The target is a nuclear transport factor 2 family protein from Streptomyces, or possibly one domain of it. Its binding site lies across two helical stretches, with a neighbouring loop and strands, and mixes hydrophobic side chains with charged ones.

Target sequence: MDDRYAIIEICDRMGWHSDRREWDRATTLFSHKVLLDYTSLLGGSPTTVTPKEIVDSWIAVLGGYDTSQHLMTSHLVTLEGDAAECTTSFQATHRLDNPMGSPLWRIGGTYRFHLVRSTAGWKIDELAMNILWTEGNRNILDIAAERQAAKATS

Starting design, a 67-residue minibinder: MSEEEERQALIARFYLRFLRARRRVEESGGSDSEMDERFRAMESLMARMFNGALSDDDLERIRSMLR

Here is the predicted structure of the unmutated complex.
């Protein structure tokens, strides 16, 4: 497979596996250490994490929605030997039926991926999210987080 | 409950409290310095939790916030 297509597919698989709750498959996309910059979403500073830690965070954020859908588009790939960057536009829609309004919460922005070639293929070792806009019912964030937290205690 | 399940539950509950704290700071417009200071401590803990490098003190602080 052409390196550009392989890199694009890995970036797309990140959203795909997350939306299908295929957490074990999502972990395979990453190197064993990843510089994660979710400061646009969570504040704080970028941190170095493991794939398991990334996916645990996604479970907390996404697992309580009825549905999530990440659309990854406009891939810009730069290859340099055994390293690559991929920048994408994304839109993520989150759906949760609730009595307090719209079932939808949406985020649009960009992702920047840095990837390295390994014996197991290309792996993500840096991930940065930059939120450009949000819209919808903010209340469903709390409801989804409550639903996810309740699953762990039952 | 496995250690993995317990960790996932702690992260989810802390994330919920983080969302609520952020909303309260936004609503205050930053006029409550104690609330702002507590929220920044939560931001620091969120970053360390993503590192998998929570100390026993960090875990106690998180459990205390979740009571």
């Amino acid at each position: 497979m052409d390196d550009r297509y392989a890199i694009i597919e890995i970036c797309d698989r990140m959203g795909w596996h997350s939306d299908r709750r295929e957490w074990d498959r999502a972990t395979t996309l990453f190197s064993h250490k990843v510089l994660l910059d979710y400061t646009s979403l969570l504040g704080g500073s970028p941190t170095t994490v493991t794939p398991k830690e990334i996916v645990d965070s996604w479970i907390a954020v996404l697992g309580g929605y009825d549905t999530s859908q990440h659309l990854m588009t406009s891939h810009l790939v730069t290859l340099e030997g055994d390293a690559a960057e991929c920048t994408t536009s994304f839109q993520a829609t989150h759906r949760l039926d609730n009595p307090m309004g719209s079932p939808l919460w949406r985020i649009g922005g960009t992702y920047r991926f840095h990837l390295v070639r390994s014996t197991a293929g290309w792996k993500i070792d840096e991930l940065a999210m930059n939120i450009l806009w949000t819209e919808g019912n903010r209340n469903i964030l709390d409801i989804a987080a409550e639903r996810q937290a309740a699953k762990a205690t039952s | 409950m496995s250690e993995e399940e317990e960790r996932q539950a702690l992260i989810a509950r802390f994330y919920l409290r983080f969302l609520r704290a952020r909303r309260r700071v936004e609503e205050s417009g930053g006029s409550d310095s104690e609330m702002d200071e507590r929220f920044r401590a939560m931001e620091s803990l969120m970053a360390r939790m993503f590192n998998g490098a929570l100390s026993d003190d960090d875990l106690e602080r998180i459990r205390s916030m979740l009571r």

All structures and binding effects described here are computed predictions, not laboratory measurements. At the start, the binder's first helix runs from target K52 and D56, past L42 and V61, to the target helix bearing R138, D142 and E146. The binder's second helix and following loop touch target L42, S57 and E53. Each step makes one or more changes to the best design so far and is compared with it.

What happens with L16H in the binder's first helix and M46K in its second? Predicted binding is weaker. Binder L16 lies against target D142, A145 and E146, and binder M46 against target L42. The model cannot place the variant reliably, so its contacts are unknown. Both changes put polar groups where hydrophobic ones touch the target, a plausible cost, but either could be responsible. Neither is kept.

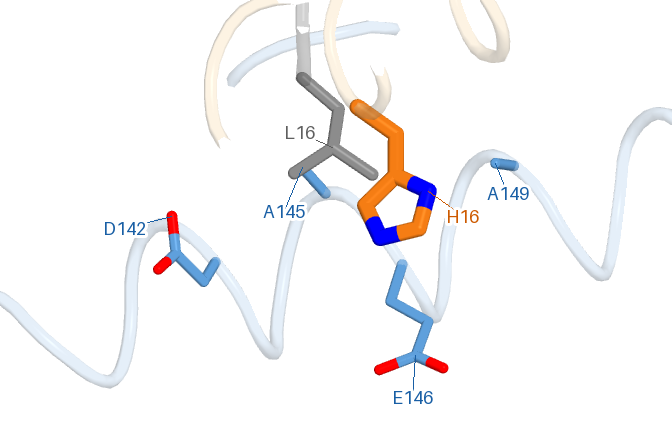
L16H beside target D142, A145, E146 and A149, with the old side chain gray, the new one orange and target residues blue. Dashes in these pictures mark polar contacts in a single prediction; the text follows the consensus of the predictions, so the two can differ.

How does the binder fare with E4D, Q8F and R20K, all in the first helix? The trio is predicted to diminish binding and is dropped. Binder E4 and R20 form salt bridges with target K52 and E146, respectively, while binder Q8 hydrogen-bonds to target D56. The variant's position is uncertain. Aspartate and lysine preserve the charges but alter their reach, and a phenylalanine side chain cannot make that hydrogen bond, so there are several possible causes.

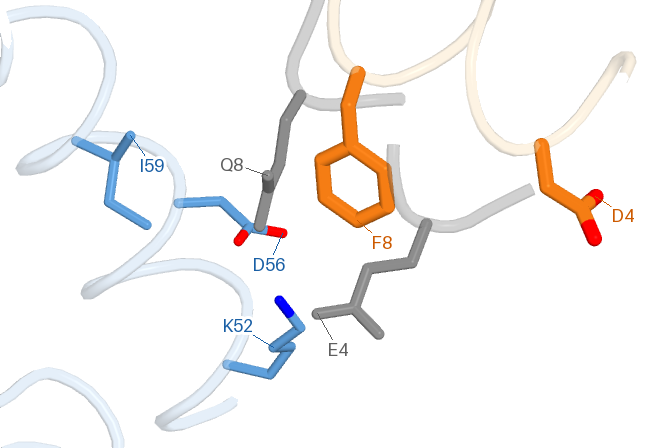
Q8F and E4D, overlaid on the earlier design's pose, near target K52, D56 and I59.

What does M49L do in the second helix? Predicted binding is stronger, and L49 joins the best design so far. Neither methionine nor leucine touches the target consistently at this stage, so the contacts do not explain the gain. The less flexible leucine may help settle the binder's own fold.

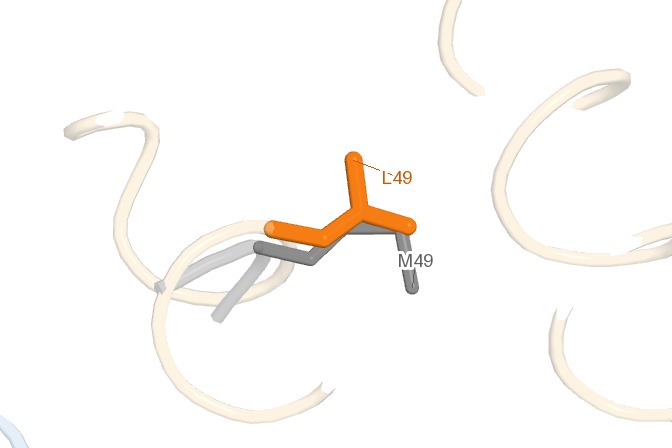
M49L, with no target residue near enough to be drawn.

What follows from pairing F18Y in the first helix with N51I at the end of the second? Predicted binding becomes much weaker, so both are discarded. Binder F18 rests on target L42, and binder N51 lies against target V49. No dependable arrangement emerges for the variant. Tyrosine may bring a hydroxyl into a hydrophobic contact, while isoleucine removes a polar amide and branches close to the backbone. Their effects cannot be separated.

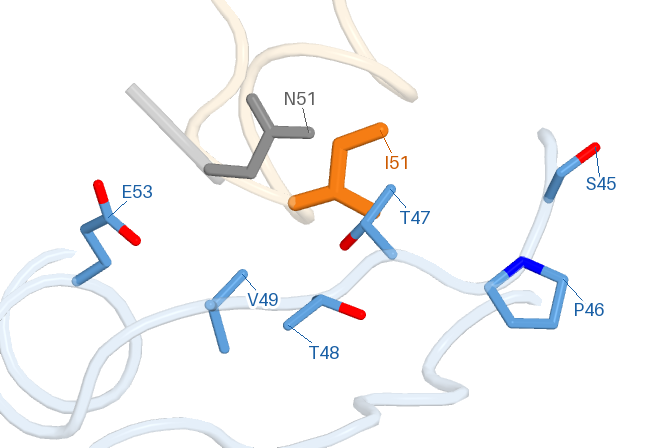
N51I, overlaid on the earlier design's pose, near target S45, P46, T47, T48, V49 and E53.

And if F18Y comes with R38E in the second helix and G52A in the loop? This combination is predicted to diminish binding sharply and is not retained. In the unchanged binder, F18 meets target L42, R38 has no regular partner on the target, and the G52 backbone hydrogen-bonds to target E53. The variant cannot be positioned with certainty. Appearing in both losses makes F18Y a suspect, though it is never tested alone.

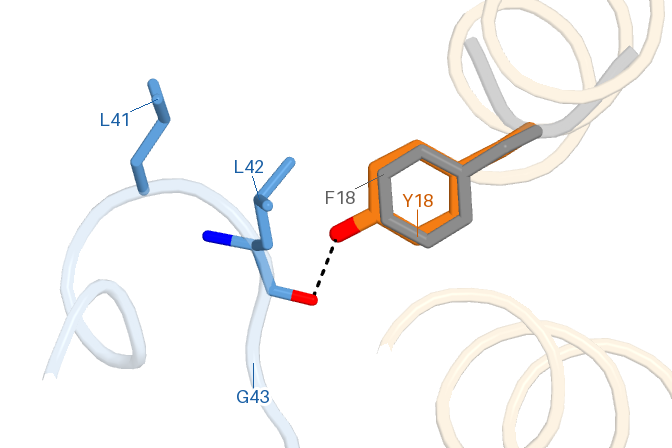
F18Y beside target L41, L42 and G43.

What is the effect of F50M by itself, in the second helix? Predicted binding is essentially unchanged, and the best design so far stays as it is. Binder F50 touches target L42 and S57, whereas methionine keeps only S57. The aromatic ring therefore seems dispensable, provided a flexible hydrophobic side chain takes its place.

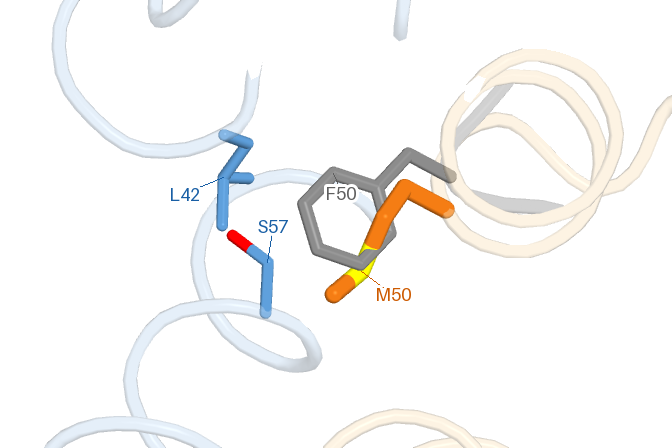
F50M beside target L42 and S57.

How do L19F and R22I work together in the first helix? Predicted binding is far weaker, and the pair is set aside. Binder L19 sits against target L141. Binder R22 hydrogen-bonds to the backbone of target L41, despite lying near the positive R138. The model finds no trustworthy placement for the variant. A ring may crowd position 19, and isoleucine cannot replace arginine's hydrogen bond, but either explanation is only an inference.

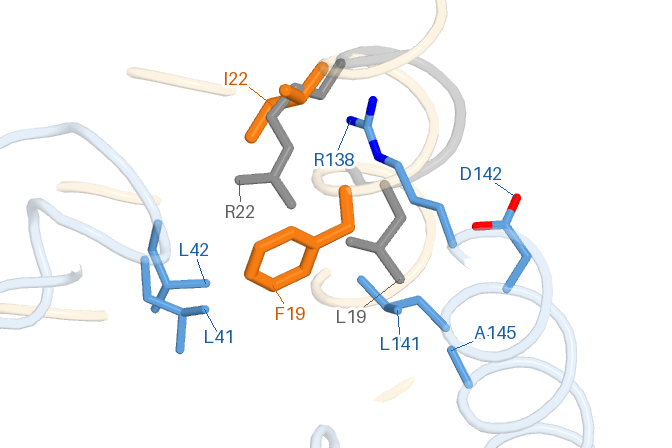
L19F and R22I, overlaid on the earlier design's pose, near target L41, L42, R138, L141, D142 and A145.

What if F50M is combined with G52A? The pair is predicted to boost binding greatly, and both are carried forward. Binder M50 now reaches target L41 and V61 instead of L42 and S57. Binder A52 trades glycine's backbone hydrogen bond to target E53 for contact with V49, E53 and I54.

The wider interface shifts too. Binder Q8, L19 and M46 gain contact with target D56, D142 and L42, respectively. Binder Y15 leaves target L42, R22 loses its bond to target L41, and R23 moves clear of the like charge on target R138. Since F50M alone is neutral, adding alanine makes the difference here, probably by filling a small hydrophobic space. Its earlier failure alongside F18Y and R38E suggests that the benefit depends on the accompanying changes.

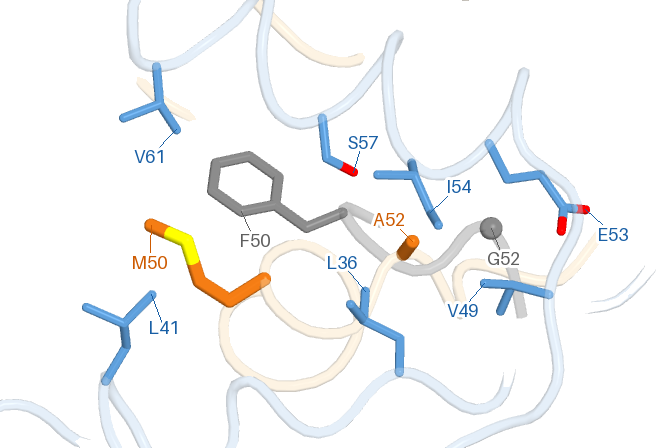
F50M and G52A, with the old binder overlaid on the new pose, near target L36, L41, V49, E53, I54, S57 and V61.

What comes of the adjacent first-helix changes I11M and A12E? Predicted binding is much weaker, and neither is adopted. Binder I11 touches target A60, while binder A12 fits against target Q148 and A149. The variant's placement is unresolved. Glutamate is larger than alanine and charged, so it may not fit the space available in this design.

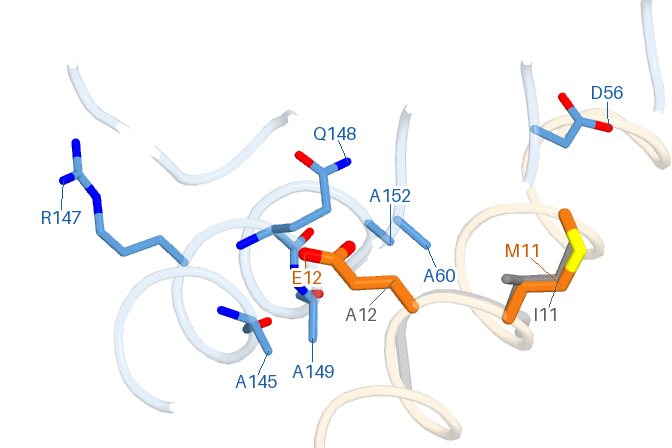
A12E and I11M, overlaid on the earlier design's pose, near target D56, A60, A145, R147, Q148, A149 and A152.

How does A12E behave alone? It is predicted to diminish binding severely and is rejected. Again the small alanine against target Q148 and A149 is replaced, and again the model cannot settle on a complex. With the rest of the binder as it stands, glutamate is enough to cause the loss without I11M.

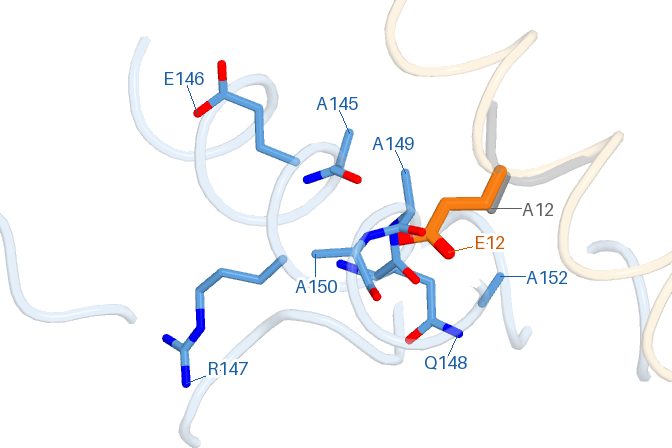
A12E, overlaid on the earlier design's pose, near target A145, E146, R147, Q148, A149, A150 and A152.

What results from A9G and R23D in the first helix, plus L49F in the second? Predicted binding is weaker, so all three are left behind. Binder F49 keeps leucine's contact and backbone hydrogen bond with target S57 and extends to A60 and V61. However, binder G9 only grazes target A152, and binder N51 loses a hydrogen bond to the backbone of target T39. Binder R23's hydrogen bond to target N139 and salt bridge with D142 give way to an aspartate close to that same acid. Repulsion plausibly outweighs the added packing, although no change is isolated.

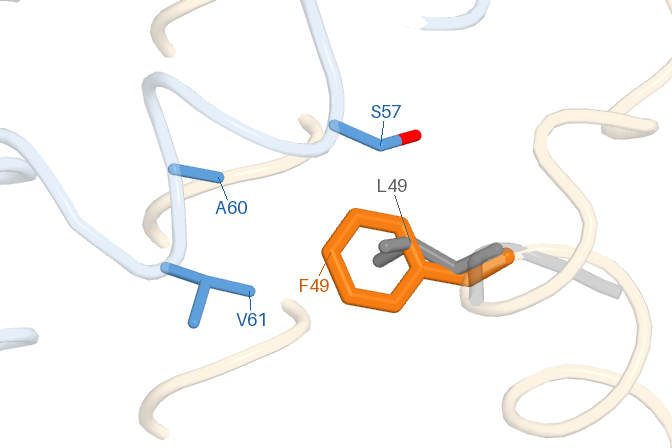
L49F beside target S57, A60 and V61.

What about three leucines, I11L and R22L in the first helix and A53L in the loop? Together they are predicted to diminish binding heavily, and none is kept. Binder I11 contacts target A60, binder R22 lies near target R138, and binder A53 rests on target T47. The variant has no reliable bound structure. Removing a like charge is evidently not enough to help this set. Altered shape at 11 or extra bulk at 53 could be costly, as could losing the arginine itself.

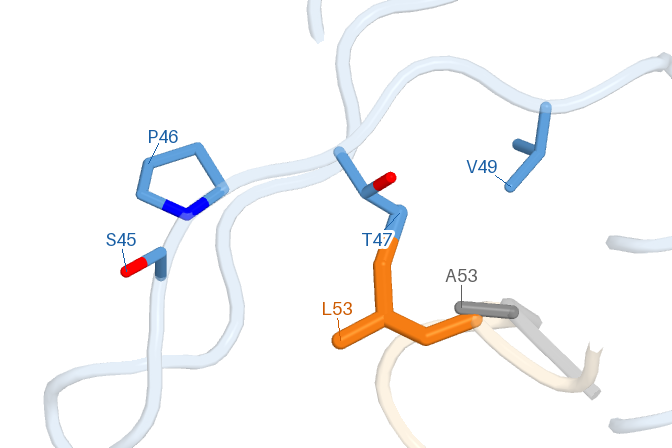
A53L beside target S45, P46, T47 and V49.

Where do A9V and Y15F, both in the first helix, lead? Predicted binding ends up far weaker, and the pair is dropped. Binder A9 meets target A152, and binder Y15 lies against target V61 and A145. The variant's orientation is uncertain. Valine is a poorer helix former and may crowd its partner. Phenylalanine lacks tyrosine's hydroxyl, but that group has no identified bond to the target, so the contacts leave the cause open.

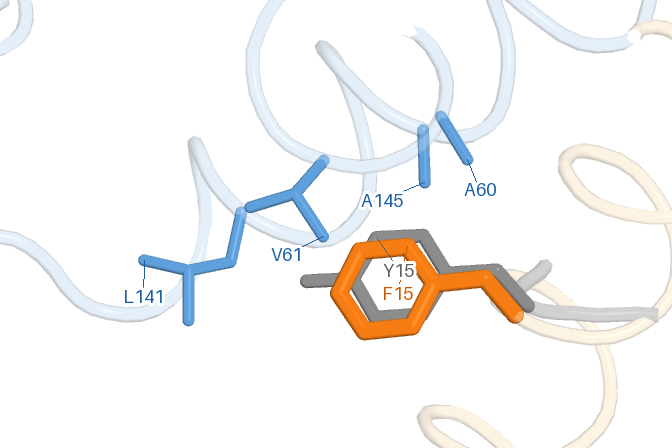
Y15F beside target A60, V61, L141 and A145.

What happens when I11M and A12E are joined by L16A, one helical turn along? Predicted binding is stronger, and all three enter the best design so far. Binder M11 moves from target A60 to D56. Binder E12 retains contact with target Q148 and A149, adds A60 and hydrogen-bonds to Q148, while A16 still touches target A145 and E146. Binder Q8 now bonds to the backbone of target D56, and binder A9 leaves target A152.

Only L16A distinguishes this variant from the earlier I11M and A12E pair, so it is what rescues them. A smaller residue at 16 may let the helix settle in a way that accommodates glutamate. Whether L16A helps alone is untested.

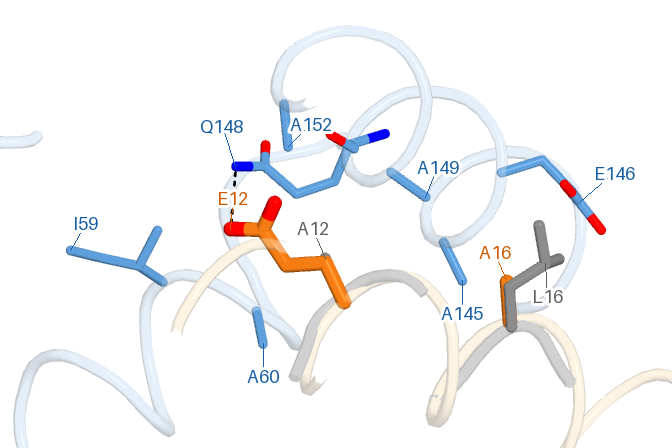
A12E and L16A near target I59, A60, A145, E146, Q148, A149 and A152.

How does the design respond to D36V and M46A in the second helix? These changes are predicted to boost binding and are both retained. Position 36 makes no lasting contact with the target as either residue, and binder A46 only brushes target L42, which methionine rests against. The contacts do not account for the gain. Removing an acid may suit this acid-rich target, or the binder's own packing may improve.

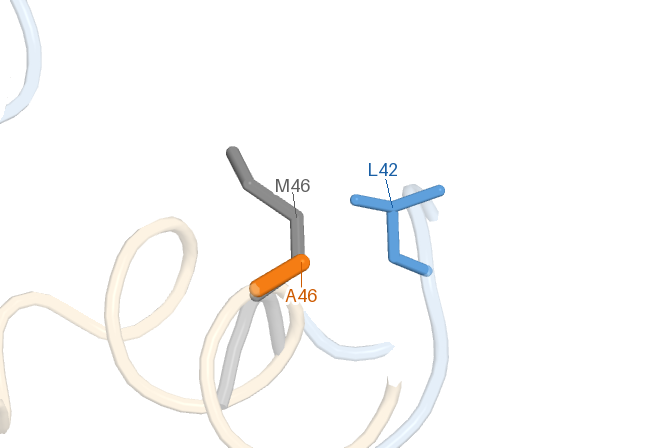
M46A beside target L42.

What do E4R and R20Q do in the first helix? Predicted binding holds about level, so they are not taken up. Binder E4 forms a salt bridge with target K52 while lying near the acidic D56. Arginine reverses this, pairing with D56 while lying against the positive K52. Binder Q20 gives up arginine's salt bridge with target E146 and only skims D142 and E146. Either both changes matter little or their effects cancel.

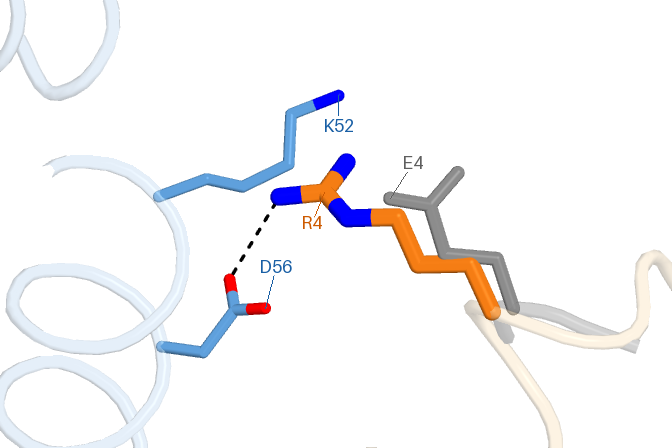
E4R beside target K52 and D56.

What is the outcome of M11Q in the first helix with S33G and M42A in the second? Predicted binding is much weaker, and the changes are discarded. Binder M11 by now lies against target D56 and A60, whereas glutamine makes only glancing contact with D56 and S57. Positions 33 and 42 do not consistently reach the target before or after. Lost packing at 11 may contribute, but glycine can also loosen a helix, and trimming M42 may weaken the binder's core.

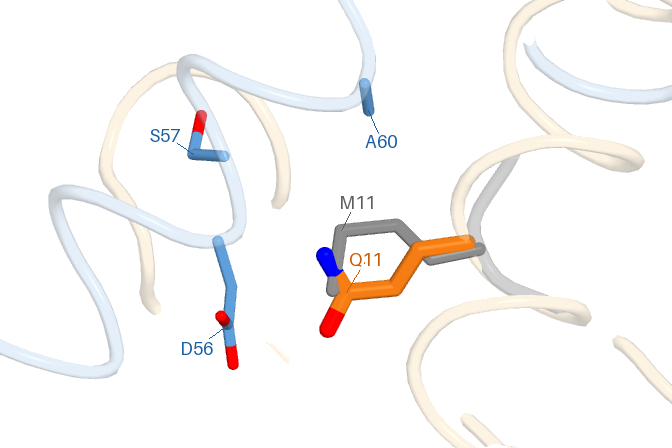
M11Q beside target D56, S57 and A60.

The best design overall carries I11M, A12E, L16A, D36V, M46A, M49L, F50M and G52A. Its predicted binding is far stronger than that of the starting design, and its interface is modelled with confidence.

Final design: MSEEEERQALMERFYARFLRARRRVEESGGSDSEMVERFRAMESLAARLMNAALSDDDLERIRSMLR

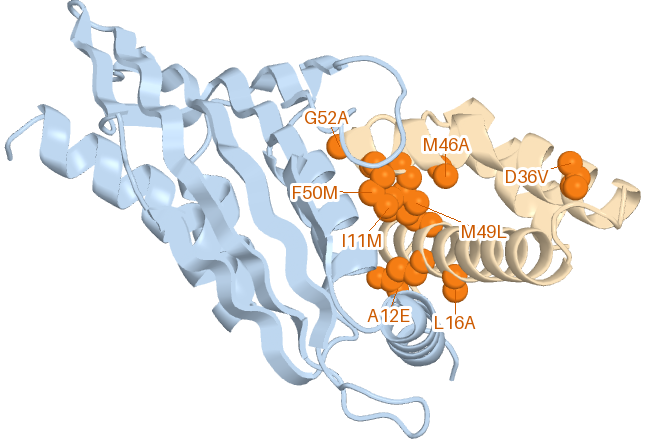
The final complex, with the target pale blue, the binder pale orange and side chains that differ from the start as orange spheres.

For this target, the predictions favor a hydrophobic centre flanked by polar contacts. In the first helix, binder M11 covers target D56 and A60, Y15 meets V61 and A145, F18 meets L42, and L19 meets L141. Glutamate at 12 bonds to target Q148, but is favored only with alanine at 16. Binder R20, R23 and E26 form salt bridges with target E146, D142 and R138, respectively, and Q8 bonds to the backbone of D56. Either charge at 4 finds a partner, and the bridge from 20 may be expendable.

Further along, the predictions favor leucine at binder 49, methionine at 50 against target L41, L42 and V61, and alanine at 52 against target V49, E53 and I54. Binder N51 supplies a polar amide for the backbone of target Y38, T39 and G43, and the small A53 rests on target T47. Valine at 36 and alanine at 46 are favored as a pair.

The clearest thing to avoid is glutamate at binder 12 while leucine remains at 16. With less certainty, because they appear only in combinations, the predictions also discourage an acid facing target D142, tyrosine at binder 18, glutamine at 11, hydrophobic replacements for R22 or N51, and more bulk at 9, 19 or 53.